Student: The target is an N-acetylmuramoyl-L-alanine amidase domain-containing protein from bacteria: MAKIRYKFLMLHCSANVEGSKLTGADIADYHTRPVAKGGRGWKVPGYSRVIRVDGTVDKLRENNEDQWVDSGEITNGATGFNSNTRHICYIGGLDKKLKAKDTRTDAQKEALKKEVLQILRVCPDIKILGHGQVAPKACPSFNVPGWLREIGVPEKNIY
The starting nanobody is: QVQLVESGGGLVQPGGSLRLSCAASGFDFEYFDMYWVRQAPGKGPEWLSHMSAKSGDTKYTDSVKGRFTISRDNAKNTLYLQMNSLKPDDTAVYYCVARGPDGSEFGYWGQGTQVTVSS

The predicted pose of the binder on its target:
């Protein structure tokens, strides 16, 4: 297995209204579509994983990627969290009244927990955080440190 | 580069109809959640309706359900609000709002268009 060099795992939401049917393919298309055609113009998708409302995990980048990637093309507003950071996004994050809410379905919670624990097993020194801990956003619309403690992540791995 | 321009507002008598348009540019329209929001004088914003990205699923607040219809034309990159059976209480500035799948709960807002329902 290739050596993993990630120092951080950052958790995101897409900030879609609860129940959104967006997929990882939709997110990837939006991220990589040329700016002239209304996309972000990035070389690669900004997330390695997108977790759909039904718990399906879309793999947008290979698990064994340890190549450096330009942070400006990966993370919108997450300065300093570039090629050293893996990014996982769940679809959702807003309630029906358009306020930040933990909209994760049970399937999404299980899928996200599995992803977190898997990377912790491979990268025992990784620090895990939510986007809103380092940017002026509610993303991912839940208390990340609190949830990490709830699922058994050691304090040394909580940002 | 992202722009939202509302139009179609004006003065209308009670019971009348108006169709508002929101011309969008600088982003791929179908990947954004789109909203209509109004603000009456001295009141906070009221989120009237939205259309979900890709699926096009629609939702309405109770005060406009059955009278207002949100729709879009992807070829023209334009969002619409058909307003029927207008009442004086519908008098407000109407805004188009777009929120992309980028984790921000804050979106892009147009400048608004005035709707006045009065005899």
């Amino acid at each position: 297995m290739a050596k993993i060099r990630y120092k951080f795992l950052m958790l995101h939401c897409s900030a879609n209204v609860e129940g959104s049917k967006l997929t990882g393919a939709d997110i990837a298309d939006y991220h990589t579509r040329p700016v002239a055609k209304g996309g972000r113009g990035w070389k690669v998708p900004g997330y390695s994983r997108v977790i759909r409302v039904d718990g399906t995990v879309d793999k947008l980048r290979e698990n064994n990627e340890d190549q450096w990637v330009d942070s400006g093309e990966i993370t919108n507003g997450a300065t300093g969290f570039n090629s050293n950071t893996r990014h996982i996004c769940y679809i959702g994050g807003l309630d029906k009244k358009l306020k930040a809410k933990d909209t994760r379905t049970d399937a999404q919670k299980e899928a996200l927990k599995k992803e977190v624990l898997q990377i912790l097993r491979v990268c025992p020194d990784i620090k895990i955080l939510g986007h809103g801990q380092v940017a002026p956003k509610a993303c991912p619309s839940f208390n990340v440190p609190g949830w990490l403690r709830e699922i058994g992540v050691p304090e040394k791995n909580i940002y | 580069q992202v722009q939202l321009v509302e139009s179609g507002g004006g003065l209308v008598q009670p019971g009348g109809s108006l169709r508002l348009s929101c011309a969008a540019s600088g982003f791929d329209f179908e990947y954004f959640d789109m909203y209509w929001v109004r603000q009456a004088p001295g009141k906070g914003p009221e989120w009237l309706s939205h259309m979900s990205a890709k699926s096009g699923d629609t939702k309405y607040t109770d005060s406009v359900k059955g009278r207002f219809t949100i729709s879009r034309d992807n070829a023209k990159n334009t969002l619409y609000l058909q307003m029927n059976s207008l009442k004086p209480d519908d008098t407000a500035v109407y805004y188009c709002v777009a929120r992309g799948p980028d984790g921000s709960e804050f979106g892009y807002w147009g400048q608004g268009t005035q709707v006045t329902v009065s005899s």
All structures, and all verdicts on whether binding rises, falls or holds, are computed rather than measured.

Numbering each chain sequentially, is predicted binding enhanced by the Y31K, E105Q variant?

Tutor: No, greatly diminished. In the starting design, CDR1's Y31 lies against the target's D26, D29, Y30 and R33, while CDR3's E105 hydrogen-bonds to the target's A138 backbone. The variant cannot be placed reliably, so the start remains the baseline.

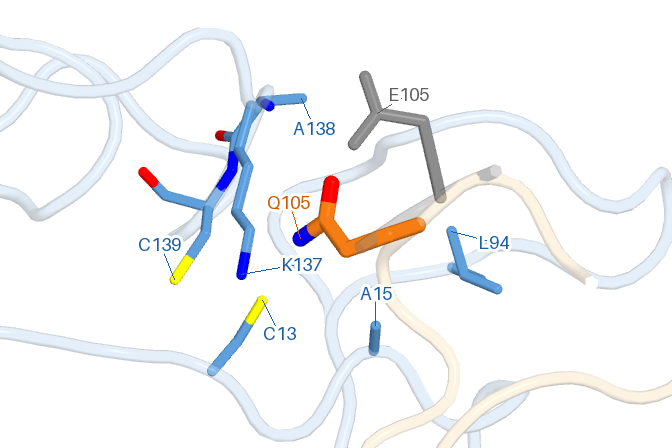
E105Q on the earlier pose near target K137 and A138, with the old side chain gray, the new orange and the target blue. Only one of the repeated predictions is pictured each time, with dashes for its possible hydrogen bonds; the discussion ignores those that don't recur across predictions.

Student: Does Y31G with D33Q strengthen the modelled hold on the target?

Tutor: No, it weakens sharply, with no dependable pose. Glycine removes the binder's Y31 ring, and glutamine lengthens and neutralizes CDR1's D33, which hydrogen-bonds to target N16 and the V17 backbone. Either could be responsible.

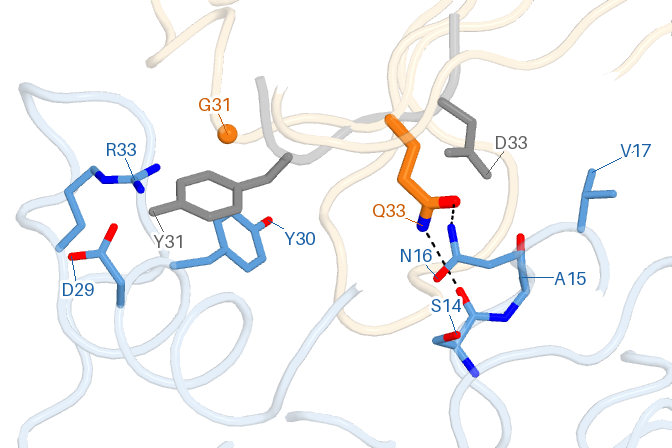
D33Q and Y31G with target N16, V17, D29 and Y30.

Student: Is D33N with D57S worth pursuing?

Tutor: No, it is predicted to bind far worse, and its placement is uncertain. Asparagine keeps the size of the binder's D33 but trades an acceptor oxygen for a donor, which may suit the V17 backbone poorly. Serine cannot form CDR2 D57's salt bridge to target K21.

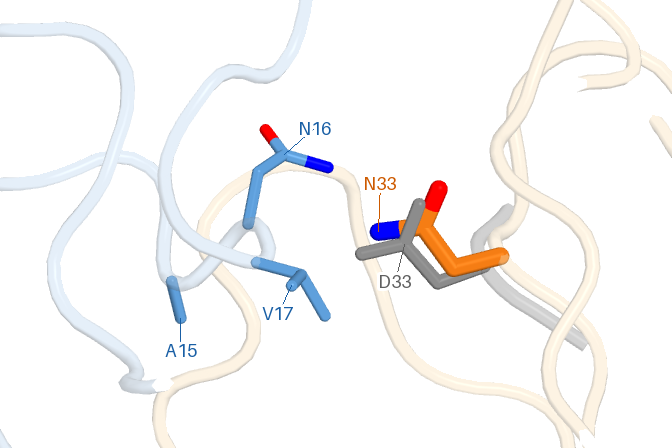
D33N on the earlier pose beside target A15, N16 and V17.

Student: Might D57N with R99K be expected to bind more poorly?

Tutor: No, it should bind far better, and it becomes the baseline. In CDR3, R99 rested against target L98. The slimmer lysine keeps that, reaches L94 and hydrogen-bonds to the A15 backbone. The binder's S104 also meets target K137. N57 gives up the K21 salt bridge, so that seems dispensable. A better-fitting lysine is a plausible explanation, though neither swap appears alone.

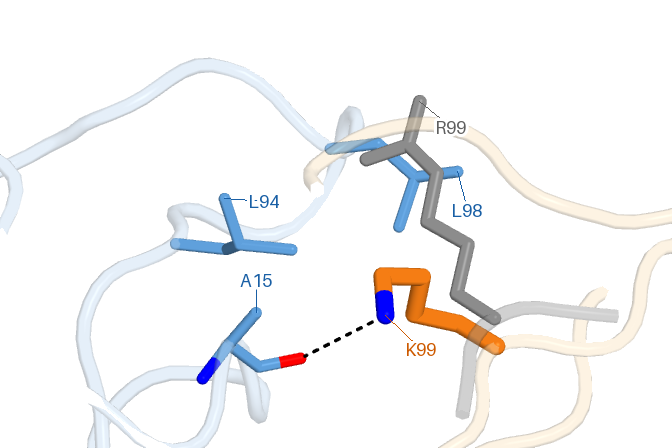
R99K with target A15, L94 and L98.

Student: How does S55G with E105Q change predicted affinity?

Tutor: It probably lowers it greatly, leaving the docking unresolved. Glycine removes the CDR2 side chain touching target K21, and glutamine takes the charge from the binder's E105, beside target A138. Both losing variants with E105Q carry another swap, so its role is unclear.

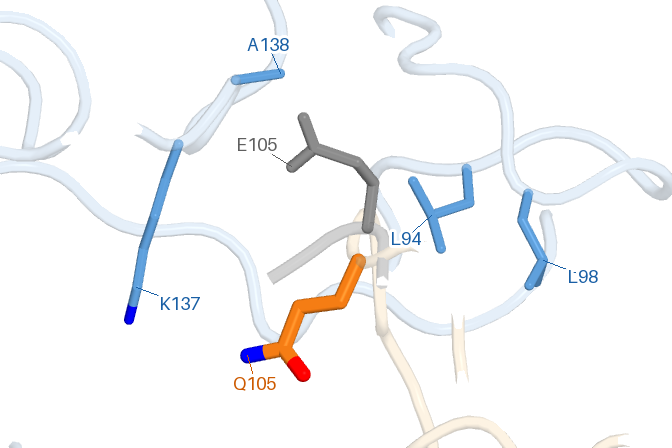
E105Q on the earlier pose near target K137 and A138.

Student: Is computed binding enhanced by K54N with G100I?

Tutor: No, much diminished, and the nanobody sits differently. CDR2's K54 lay against target L22 and formed a salt bridge with D26; N54 instead meets H131 and K137. In CDR3, G100 only grazed target S14 and A15, whereas I100 contacts N16. Lost charge or added bulk could explain the move.

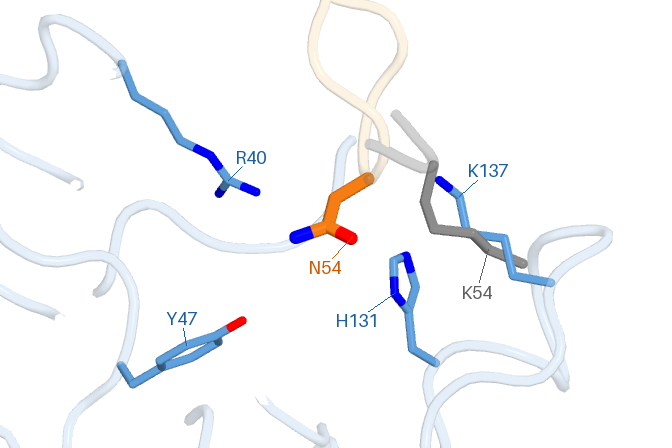
K54N near target H131 and K137, with the old binder laid onto the new pose.

Student: Does S55D with F106W strengthen predicted binding?

Tutor: No, it gets much weaker, with no trustworthy pose. An aspartate near target K21 looks attractive, and CDR3's F106 only brushes target P136, so the baseline contacts don't explain this.

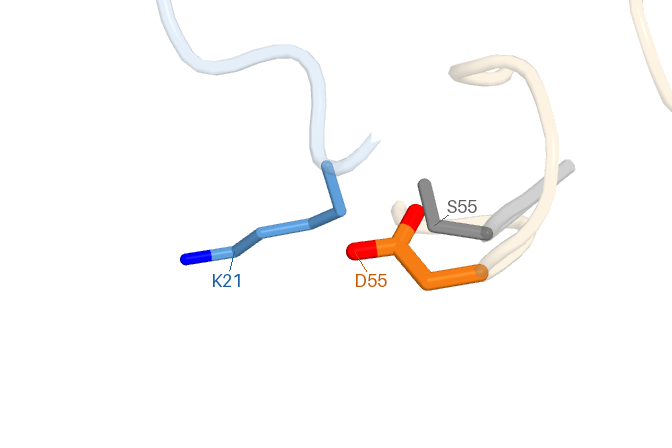
S55D with target K21.

Student: Is F32L with K99T worth pursuing?

Tutor: No, predicted binding is far worse and the arrangement is uncertain. Leucine removes the CDR1 ring that lies against target Y30. Threonine is probably too short to span target A15, L94 and L98 as the binder's K99 does.

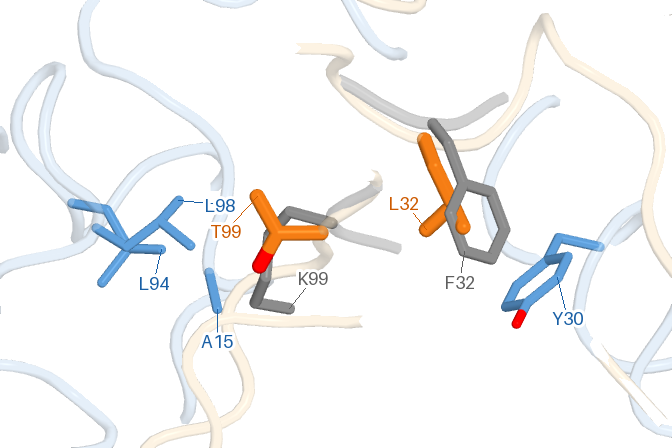
K99T and F32L on the earlier pose with target A15, Y30, L94 and L98.

Student: Might Y35N with K54L be expected to bind more poorly?

Tutor: Yes, far more poorly, and in another orientation. CDR1's Y35 covered target K96 and L98, while the small N35 finds no lasting partner. L54 cannot pair with target D26 and ends up by W42, I74, N76 and H131. Both variants replacing K54 shift, suggesting its salt bridge helps orient the binder.

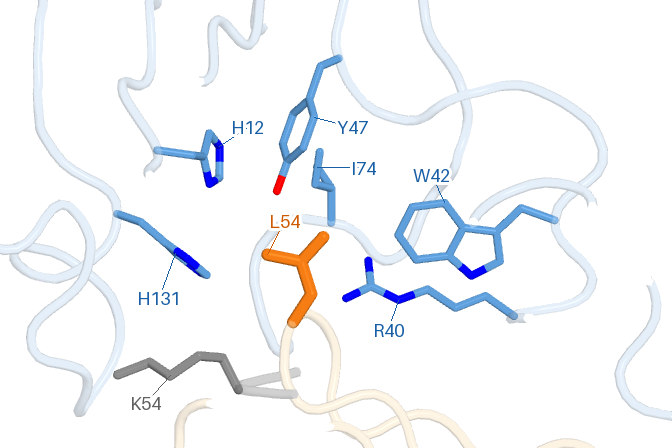
K54L near target W42, I74 and H131, with the old binder laid onto the new pose.

Student: How does Y35D with P101T change computed affinity?

Tutor: It probably lowers it steeply, and no clear pose emerges. CDR3's P101 nestles against target L22, I27 and Y30, and the binder's Y35 covers L98. Both swaps bring polar groups to largely nonpolar surfaces, which is likely costly.

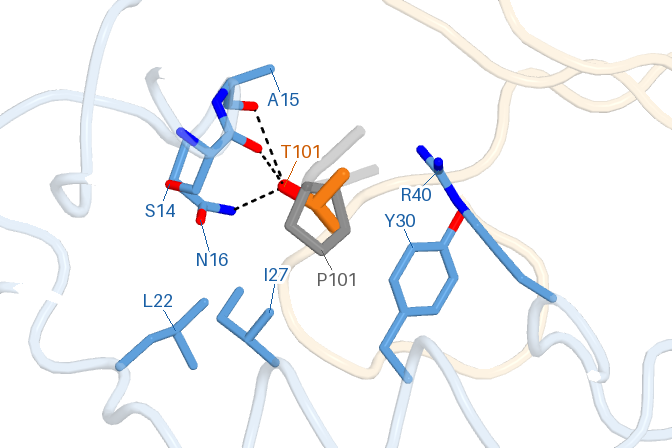
P101T with target L22, I27 and Y30.

Student: Is predicted binding enhanced by K99S with G103A?

Tutor: No, greatly diminished. S99 keeps the target's A15 hydrogen bond and L98 contact but loses L94. In CDR3, G103 and D102 both lose their backbone hydrogen bonds to target S14. The binder's H50 also leaves V17 and its P101 leaves L22, although D102 gains a salt bridge to R40. Even a methyl group may disturb this loop, but the shorter residue 99 could too.

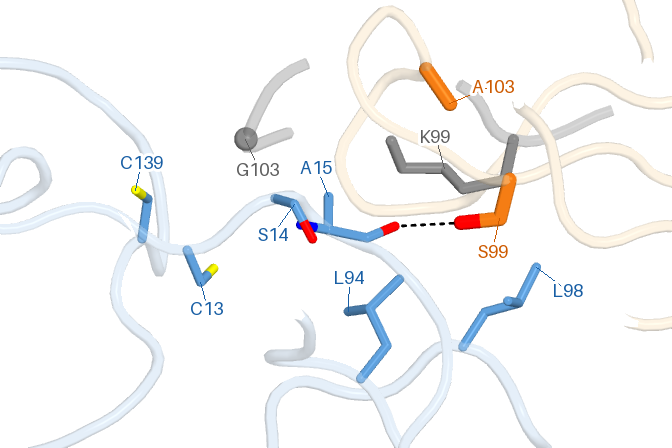
K99S and G103A with target S14, A15, L94 and L98.

Student: Does P101I with G103F strengthen the modelled grip?

Tutor: No, it weakens greatly, with no credible placement. Isoleucine is nonpolar enough for target L22 and I27 but lacks proline's backbone constraint. Phenylalanine adds bulk where the binder's G103 approaches target S14.

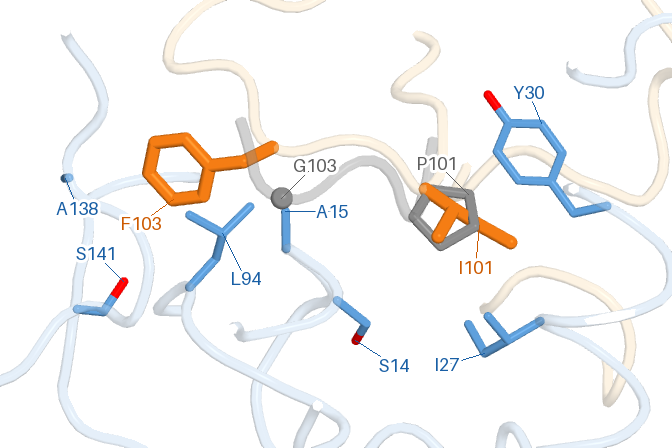
G103F and P101I with target S14, A15, I27 and Y30.

Student: Is G103R with S104G worth pursuing?

Tutor: No, it should bind far worse, and its position is in doubt. Arginine may crowd the backbone pairing with target S14, while glycine removes the binder side chain resting on target K137.

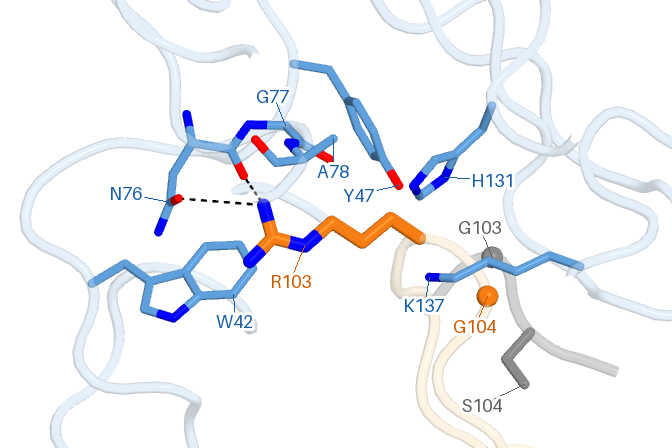
G103R and S104G with target W42, Y47, H131 and K137.

Student: Might S52T with S104D be expected to bind more poorly?

Tutor: No, it should bind better, and it becomes the baseline. CDR2's residue 52 only skims target V17 either way. D104 touches target K137 more lightly than serine did and grazes A15 and L94. The binder's D102 now lies against and hydrogen-bonds to Y30 and forms a salt bridge with R40, while its hydrogen bond to K137 and E105's to A138 disappear. The benefit may come indirectly from the loop resettling, though neither swap is isolated.

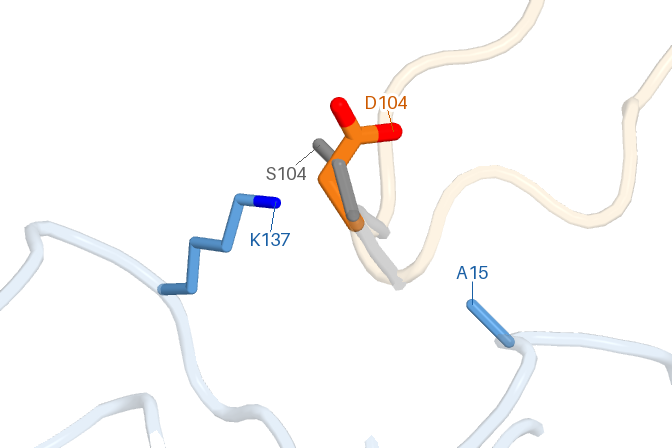
S104D with target A15 and K137.

Student: How does Y31N with G103F change predicted affinity?

Tutor: It probably lowers it sharply, without a reliable pose. Asparagine can hydrogen-bond, but cannot cover the target's helix at D26, D29 and Y30 as the binder's Y31 does. Phenylalanine again puts bulk beside target S14.

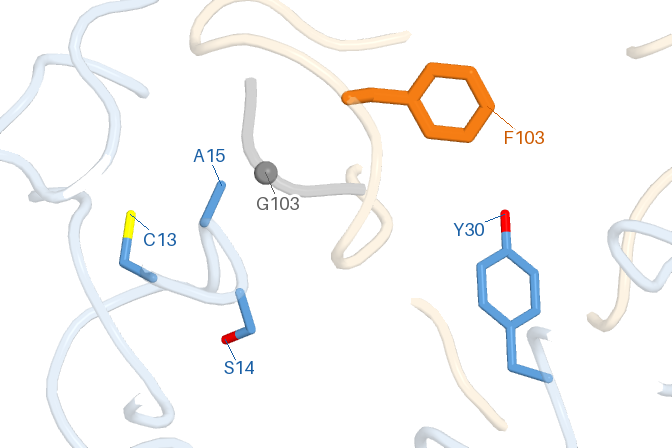
G103F on the earlier pose with target C13, S14, A15 and Y30.

Student: Is computed binding enhanced by D33N with D102E?

Tutor: No, much diminished, and the docking is unclear. N33 alters the group facing target N16 and V17. E102 keeps its charge, but the extra length may spoil the fit that D102 has with target S14, Y30 and R40.

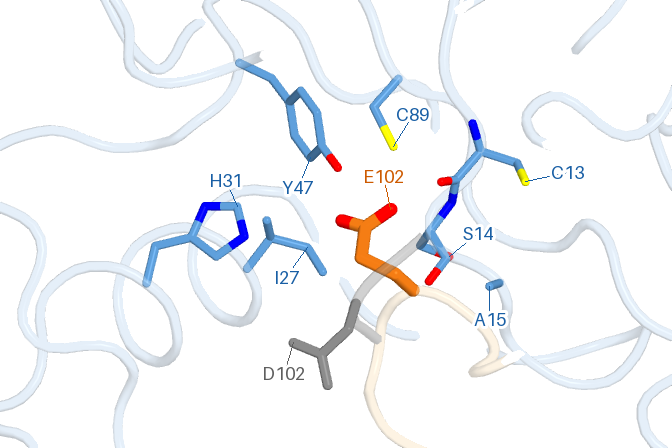
D102E on the earlier pose with target S14, I27, H31 and Y47.

Student: Does Y31W with G103Y strengthen predicted binding?

Tutor: No, it becomes far weaker, with no convincing placement. Tryptophan stays aromatic but lacks the hydroxyl that presumably bonds to target D29. Tyrosine, like every replacement for the binder's G103, needs room that may be missing near target S14.

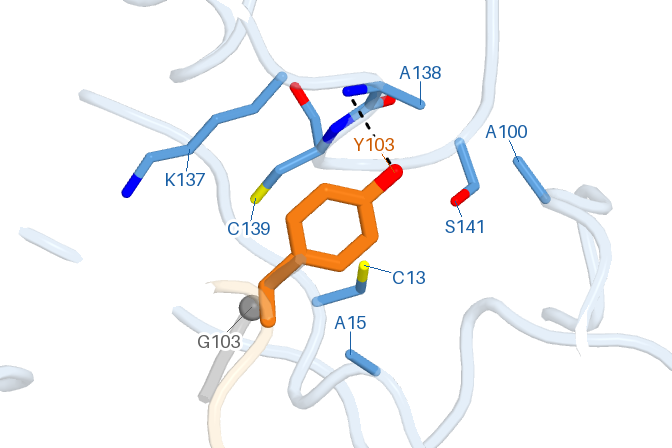
G103Y with target C13, A15, A138 and C139.

Student: Is H50Y with P101M worth pursuing?

Tutor: No, predicted binding is far worse and the pose is doubtful. Tyrosine enlarges the CDR2 residue touching target V17, and flexible methionine replaces the compact proline against target L22, I27 and Y30.

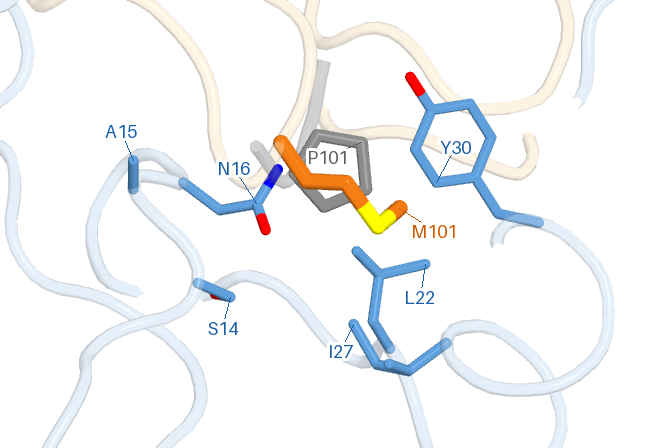
P101M with target L22, I27 and Y30.

Student: Which design comes out best?

Tutor: The one carrying S52T, D57N, R99K and S104D, predicted to bind far better than the start through a confidently modelled interface: QVQLVESGGGLVQPGGSLRLSCAASGFDFEYFDMYWVRQAPGKGPEWLSHMTAKSGNTKYTDSVKGRFTISRDNAKNTLYLQMNSLKPDDTAVYYCVAKGPDGDEFGYWGQGTQVTVSS

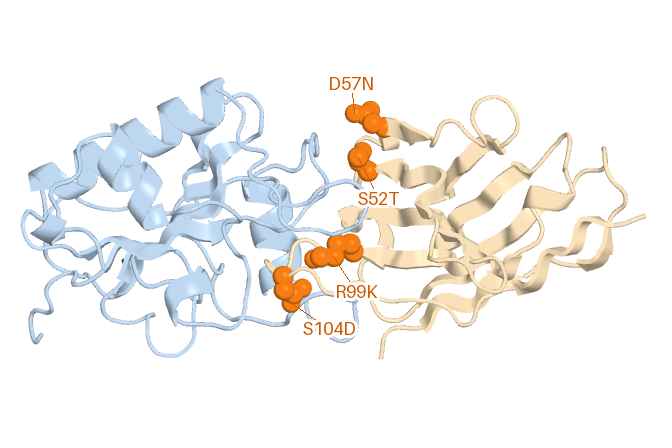
The final complex, with the target pale blue, the binder pale orange and side chains changed from the start as orange spheres.

Student: What does this target want from a binder?

Tutor: The predictions favor a compact CDR3: lysine at 99 reaching target A15, L94 and L98, proline at 101 against L22, I27 and Y30, aspartate at 102 by Y30 and R40, and glycine at 103 pairing with the S14 backbone. They also favor aromatic Y31 and F32 on the target's helix, Y35 and W47 over L98, and H50 against V17. The binder's D28, D33 and K54 supply polar links to target R33, N16 and D26, respectively.

Positions 52, 57 and 104 accept modest changes, and the K21 salt bridge appears optional. The predictions argue against any side chain at 103, a short one at 99, replacing P101 or the CDR1 aromatics, and neutralizing D33 or K54. Because every swap came paired with another, these position-by-position preferences remain inferences.